Student: The target is a MIP18 family-like domain-containing protein from Chloroflexota, with this sequence: MNTRDVEQKLRHVIDPELGIDIVSLGLVYGIEVEGEDVHIAMTTTSPQCPMGEALVGMVESVLEYGERDGTTSVEVVFDPPWDVRMADMAALRQLGLVPR

The starting binder is this nanobody: QVQLAESGGGLVQAGGSLRLSCAASGRLDDFLIMGWFRQAPGKERDFVAGIIIIDDEIYYADSVKGRFTITRDNYKNTLYLQMDSLKPEDTAVYYCKGEYVDYSLGRLETVWGQGTLVTVSS

Co-folded model of the target and the binder:
């Protein structure tokens, strides 16, 4: 499993408040793949997000599903703080934050 | 709390077919992931087949690829496992698993059914 495979799996994780996947929102700060082991650095839209534990669980679930031997670790960081401008252009349009 | 109930297990001759059902007490679309696992006597519970609900991305264990098919019926809130070309080594208790977000607890929850026994005789 390589970095692109991991990124595609993470697109199944939908932020419950915004309804957009965490990759498109720019919530994934880093993906490290070392053999069978995967490390994810990610954030939430705010440090007070009540769904942070659920997001971590969803990330772990989609990455560990199936016959995988490696480990998944997820680190939640808030520095730098997430800014909506970290979202990609399609996500910004879906949120109504980019003019035509 | 969401509940899962499996059915359809039984005794079947090698080369035969069986369809397992997993009825959910809630909507299938509320799950992130659902799937089937099995546990043979003296062994750990092993992955068989699974589905990521949002886009129907399906995964199979290598030992069952081409023989087993996972499907679902959202109207009946039921996940299925069609098992064809059964072998004695497929003998196990089969479990349905679901993972869903509990919004009141703010976390991903796992639920398992009680299991259904499949015995494949040679």
């Amino acid at each position: 499993m390589n970095t692109r495979d991991v990124e595609q799996k993470l697109r199944h994780v939908i932020d419950p408040e915004l309804g957009i996947d965490i990759v498109s929102l720019g919530l994934v700060y880093g993906i490290e793949v070392e053999g069978e082991d995967v490390h994810i650095a990610m954030t939430t839209t705010s440090p007070q997000c009540p769904m942070g534990e659920a997001l971590v669980g969803m990330v772990e679930s989609v990455l560990e599903y199936g016959e995988r031997d490696g480990t998944t670790s997820v680190e939640v960081v808030f520095d730098p703080p997430w800014d909506v401008r970290m979202a990609d252009m399609a996500a910004l349009r879906q949120l109504g934050l980019v003019p035509r | 709390q969401v509940q899962l109930a499996e059915s359809g297990g039984g005794l079947v001759q090698a080369g035969g077919s069986l369809r397992l059902s997993c009825a959910a007490s809630g909507r299938l679309d509320d799950f992130l992931i659902m799937g089937w696992f099995r546990q043979a006597p003296g062994k750990e519970r092993d992955f068989v087949a699974g589905i990521i609900i949002i886009d129907d991305e399906i995964y199979y264990a290598d030992s069952v690829k081409g023989r087993f098919t996972i499907t679902r019926d959202n109207y009946k809130n039921t996940l299925y496992l069609q098992m064809d070309s059964l072998k004695p080594e497929d003998t196990a208790v089969y479990y349905c698993k679901g993972e869903y977000v509990d919004y009141s607890l703010g976390r991903l929850e796992t639920v398992w059914g009680q299991g259904t026994l499949v015995t494949v005789s040679s």

Where do they meet?

Tutor: The target site includes K9, H12, A54, M58, S61 and V62 in helices, and I14, P16, M51 and Y65 in loops. All three binder CDRs and some framework residues touch it. Numbering is sequential along each chain, with no antibody scheme. All structures and binding effects here are computed predictions, not laboratory measurements. Each trial alters the parent sequence, meaning the best design so far.

Student: What does the replacement I54R in CDR2 do?

Tutor: It is predicted to boost binding, so it enters the parent sequence. Arginine rests against target I14 as isoleucine did, and binder D55 now also leans on target H12. Arginine's long stem may preserve the nonpolar contact while offering water a charged tip.

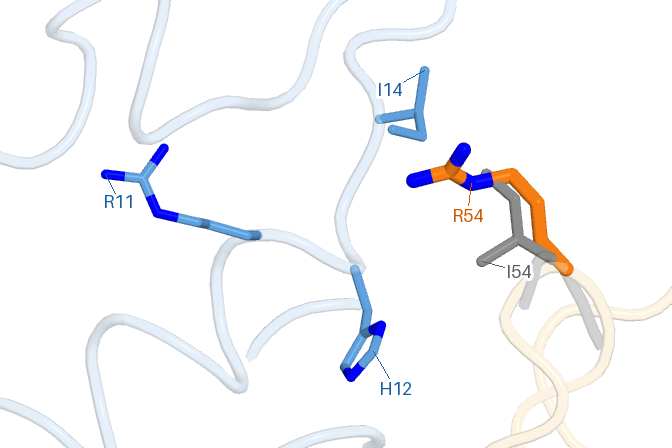
I54R near target R11, H12 and I14, with the old side chain in gray, the new one in orange and target residues in blue. Dashes in these pictures mark polar contacts in a single prediction; the text counts only contacts that most of the models share.

Student: How about L32D in CDR1 with R107K in CDR3?

Tutor: That pair is predicted to diminish binding greatly and is dropped. Leucine touches target M58 and V62, whereas aspartate keeps only M58. Lysine only grazes target E53, where arginine made firm contact. A charge in a hydrophobic patch is a plausible cost, but this trial doesn't separate the replacements.

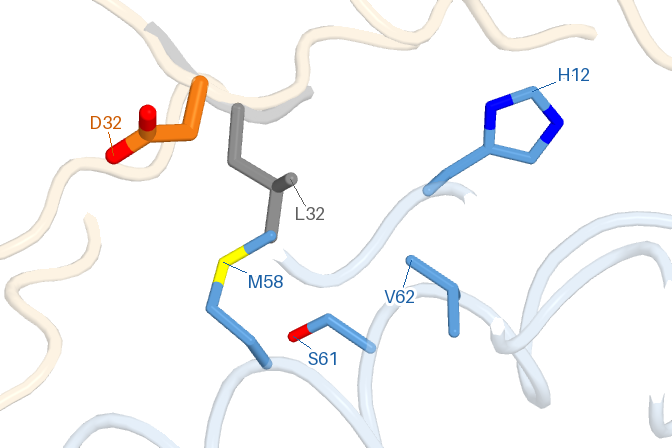
L32D beside target H12, M58, S61 and V62.

Student: And L32F with Y103F in CDR3?

Tutor: Together they are predicted to boost binding, and both are carried forward. Binder F32 still meets target M58 and V62, and F103 still meets target P16 and M51. Elsewhere, binder I33 leaves target V62, and binder E57 loses its hydrogen bond to target H12. Phenylalanine may suit these nonpolar surfaces, though the contacts show no clear cause for the gain.

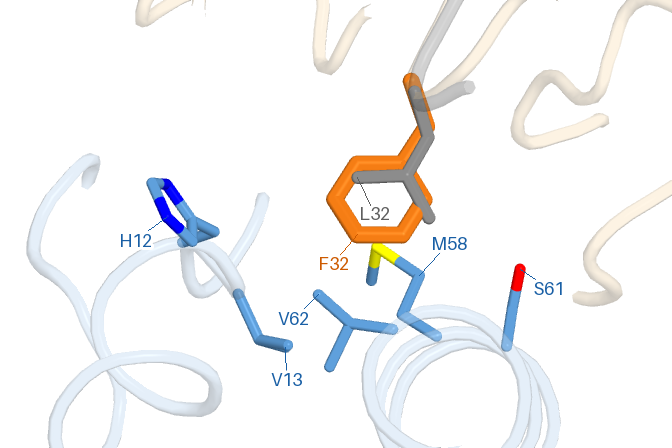
L32F among target H12, V13, M58, S61 and V62.

Student: What happens with F103L?

Tutor: Predicted binding is about the same, and the parent sequence keeps F103. Leucine loses target P16 and only brushes M51, which suggests that full contact with this patch is not essential.

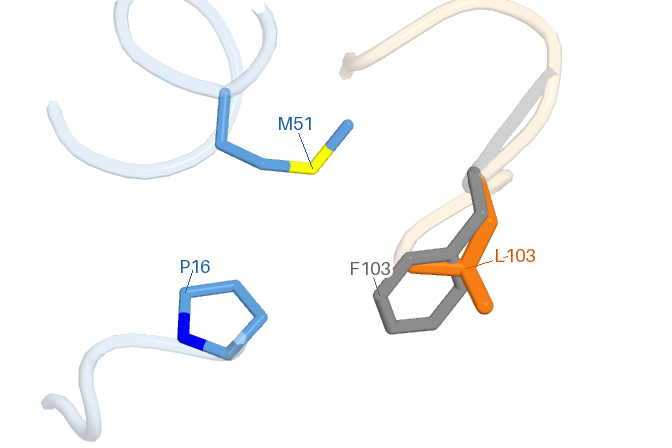
F103L next to target P16 and M51.

Student: What about I52A in CDR2?

Tutor: It is predicted to diminish binding sharply, so I52 stays. Isoleucine lies against target H12, which alanine scarcely reaches. Binder I51 and Y59 also lose contacts with target Y65. The larger side chain probably both covers the histidine and supports the surrounding CDR2.

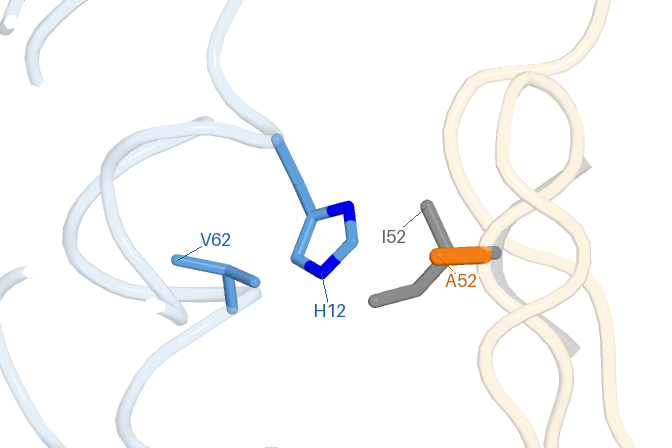
I52A with target H12 and V62.

Student: How does G106V in CDR3 fare?

Tutor: This replacement is predicted to diminish binding and is set aside. Glycine's backbone forms a hydrogen bond with the backbone of target A54. Valine exchanges that for contact with target P50 and M51. Its branching close to the backbone may fit this loop poorly.

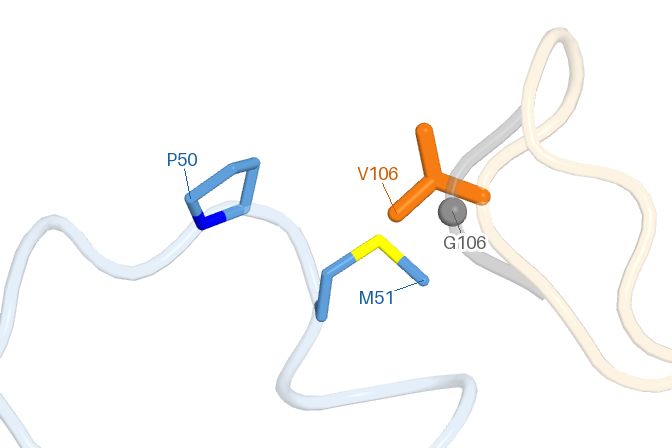
G106V alongside target P50 and M51.

Student: What comes of F32T with R107G?

Tutor: They are predicted to diminish binding severely, and neither is kept. In the parent sequence, F32 touches target M58 and V62, and R107 touches target E53. The variant cannot be placed reliably on the target, so its contacts are unknown. Either shortened side chain could be responsible.

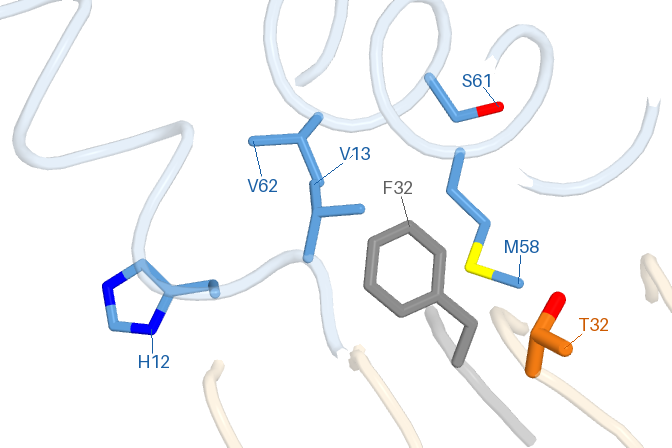
F32T shown with target H12, V13, M58, S61 and V62.

Student: And R54Y with D55A?

Tutor: The combination is predicted to diminish binding, so the parent sequence stands. Tyrosine maintains the contact with target I14, but alanine gives up aspartate's hydrogen bond and most of its contact with target H12. That loss might matter, as might removing the arginine.

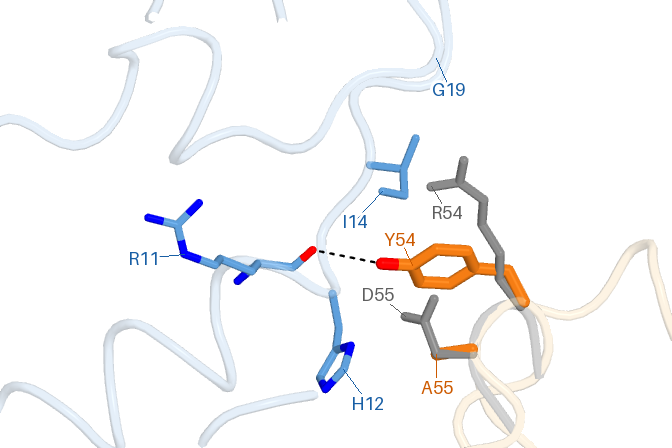
R54Y and D55A near target R11, H12, I14 and G19.

Student: What about D55N together with E99D in CDR3?

Tutor: This pair is predicted to boost binding, and both join the parent sequence. N55 loses the hydrogen bond to target H12 and hardly touches it. D99 retains glutamate's hydrogen bond to target S61 and also nestles against S61 and Y65. Binder F32 gains target H12 and S61, and binder I33 regains target V62, although some contacts with target Y65 and E67 disappear elsewhere. Perhaps the shorter acid lets the binder sit closer to the helix.

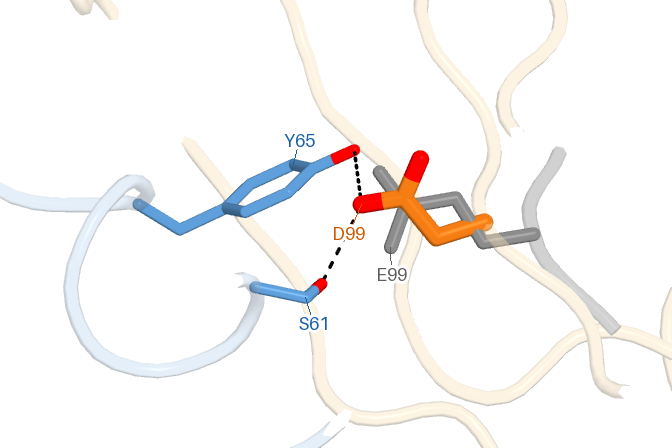
E99D beside target S61 and Y65.

Student: How do E57A in CDR2 and F103Y turn out?

Tutor: They leave predicted binding essentially unchanged and are not adopted. Alanine removes E57's hydrogen bond to target H12, which is present again in this parent sequence, but binder N55 forms one and may compensate. Tyrosine keeps target M51 and loses P16. Target E64 gains a salt bridge with binder K97 but also lies near the like charge of binder D99.

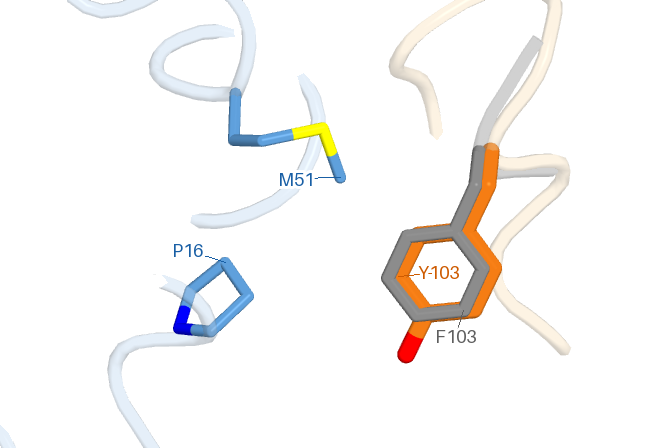
F103Y with target P16 and M51.

Student: What does D99Y do?

Tutor: It is predicted to diminish binding greatly, so D99 remains. Tyrosine still lies against target S61 and Y65 but makes no hydrogen bond to S61. Binder F32 also loses target S61, and binder Y59 loses target K9 and H12. The bulky ring may disturb the fit while removing a useful polar contact.

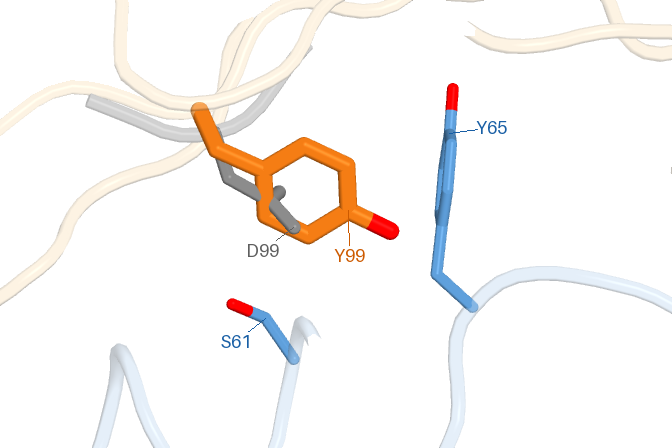
D99Y next to target S61 and Y65.

Student: And D99E, returning to the starting residue?

Tutor: The reversal is predicted to diminish binding and is discarded. Glutamate keeps the hydrogen bond to target S61 but loses the snug fit against S61 and Y65. The contacts that binder F32 and I33 gained earlier vanish too. This trial isolates position 99: with charge and hydrogen bond preserved, side-chain length appears to matter.

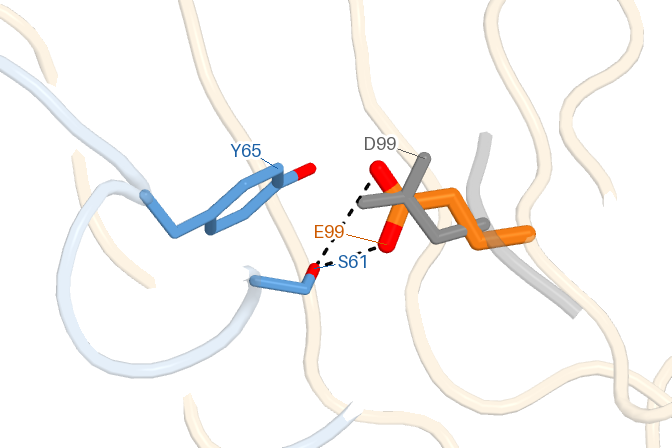
D99E near target S61 and Y65.

Student: What about I33V in CDR1 with G106R?

Tutor: Binding is predicted to hold roughly steady, and the parent sequence is retained. Valine keeps target Y65 but loses V62. Arginine trades glycine's backbone bond with target A54 for contact with P50 and M51. G106V made the same trade, so losing that bond does not always bring a net cost, though I33V could be masking one.

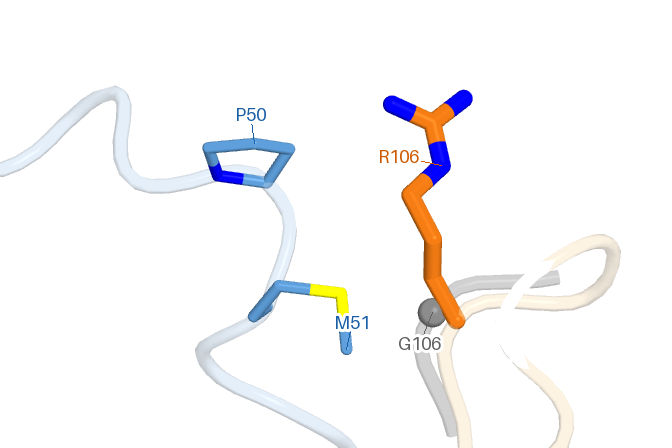
G106R beside target P50 and M51.

Student: How does F32L with D99Y fare?

Tutor: The pair is predicted to diminish binding drastically and is rejected. In the parent sequence, F32 touches target H12, V13, M58, S61 and V62, and D99 hydrogen-bonds to target S61. The variant has no trustworthy modelled position for comparison. D99Y was very costly alone, so leucine's share is unclear.

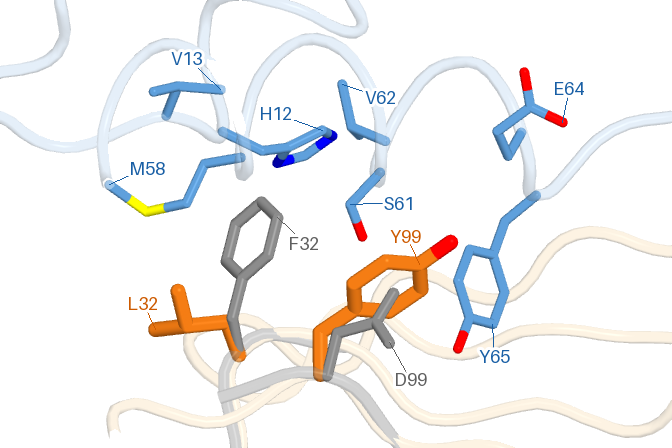
F32L and D99Y laid onto the parent's pose, with target H12, V13, M58, S61, V62, E64 and Y65.

Student: And G98Y with G106L, both in CDR3?

Tutor: They are predicted to diminish binding by a wide margin, so both glycines stay. Position 98 only skims target Y65 with either residue. Leucine reaches target P50 and M51 but lacks the backbone bond to A54. The contacts don't explain so large a drop, since the variant carrying G106R showed similar changes.

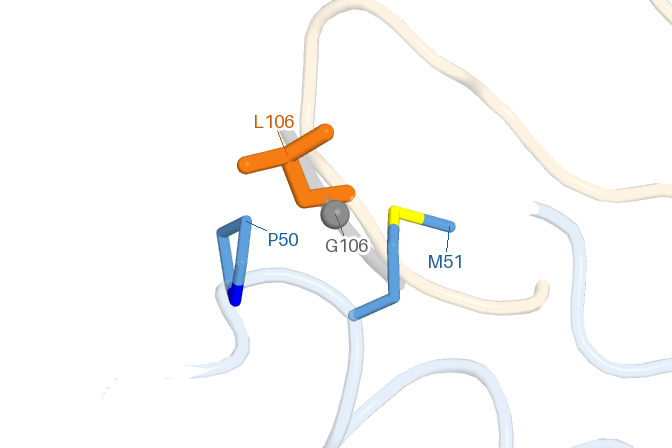
G106L with target P50 and M51.

Student: What happens with Y59L in CDR2?

Tutor: No appreciable change in binding is predicted, and Y59 stays. Tyrosine rests on target K9 and hydrogen-bonds to H12, while leucine only grazes K9 and Y65. Binder A61 now meets target E67, and binder K97 forms a salt bridge with target E64, which may offset the loss.

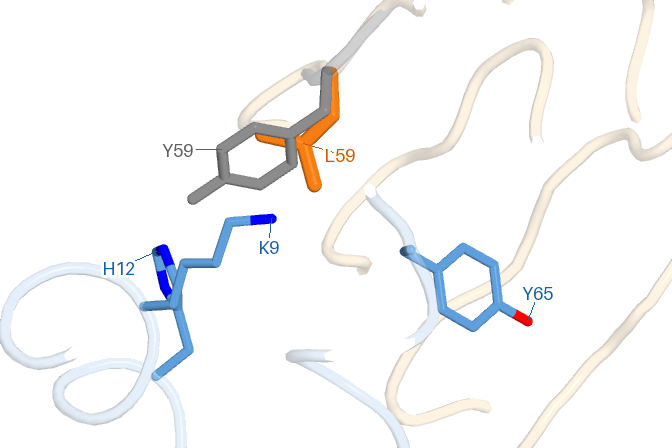
Y59L among target K9, H12 and Y65.

Student: What does F32N do?

Tutor: It is predicted to diminish binding, so F32 is kept. The ring's broad contact shrinks to a faint touch on target M58, and binder I33 loses target V62. A small polar amide probably cannot cover this largely hydrophobic patch.

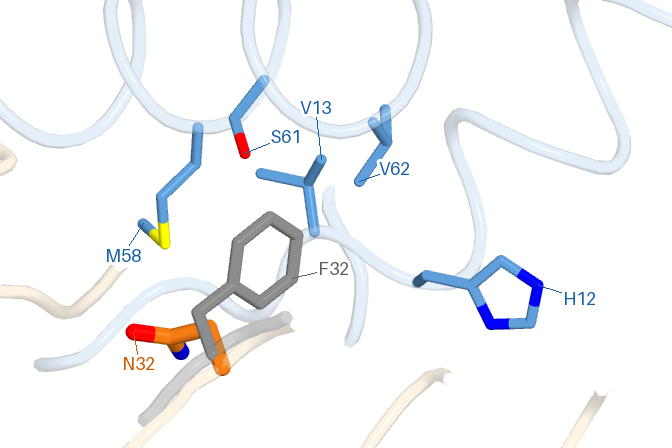
F32N near target H12, V13, M58, S61 and V62.

Student: Which design comes out best overall?

Tutor: The one carrying L32F, I54R, D55N, E99D and Y103F. Together these are predicted to boost binding greatly over the start, and the interface is modelled with confidence. Its sequence is: QVQLAESGGGLVQAGGSLRLSCAASGRLDDFFIMGWFRQAPGKERDFVAGIIIRNDEIYYADSVKGRFTITRDNYKNTLYLQMDSLKPEDTAVYYCKGDYVDFSLGRLETVWGQGTLVTVSS

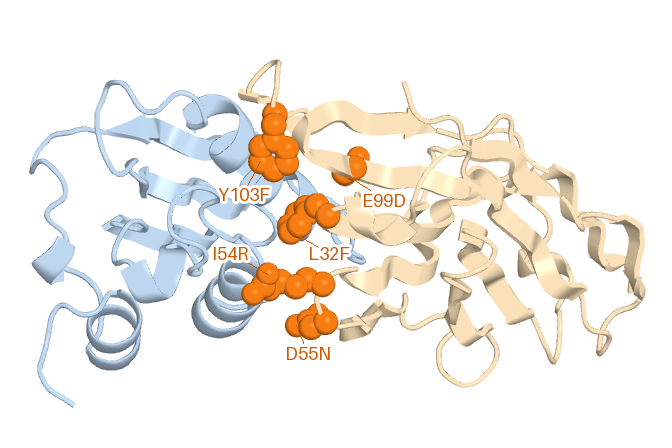
The whole final complex, with the target in pale blue, the binder in pale orange and side chains that differ from the start as orange spheres.

Student: So what does this target want from a binder?

Tutor: The predictions favor a large hydrophobic side chain at binder position 32, with phenylalanine covering the patch around target M58 and V62. At 99 they favor a short acid that hydrogen-bonds to target S61 and fits against Y65. They also favor isoleucine's bulk at 52, against target H12, and arginine over isoleucine at 54, beside target I14. Binder F37 and F47 touch target Y65, and binder V101 and L108 touch target M58, but their importance is untested.

There appears to be more freedom at binder positions 59 and 103, and possibly at 33 and 57. Glycine is a sound choice at 106, although arginine is tolerated alongside I33V. The predictions argue against small polar or charged residues at 32, alanine at 52, a longer or bulkier side chain at 99, valine at 106, and enlarging both glycines at 98 and 106 together.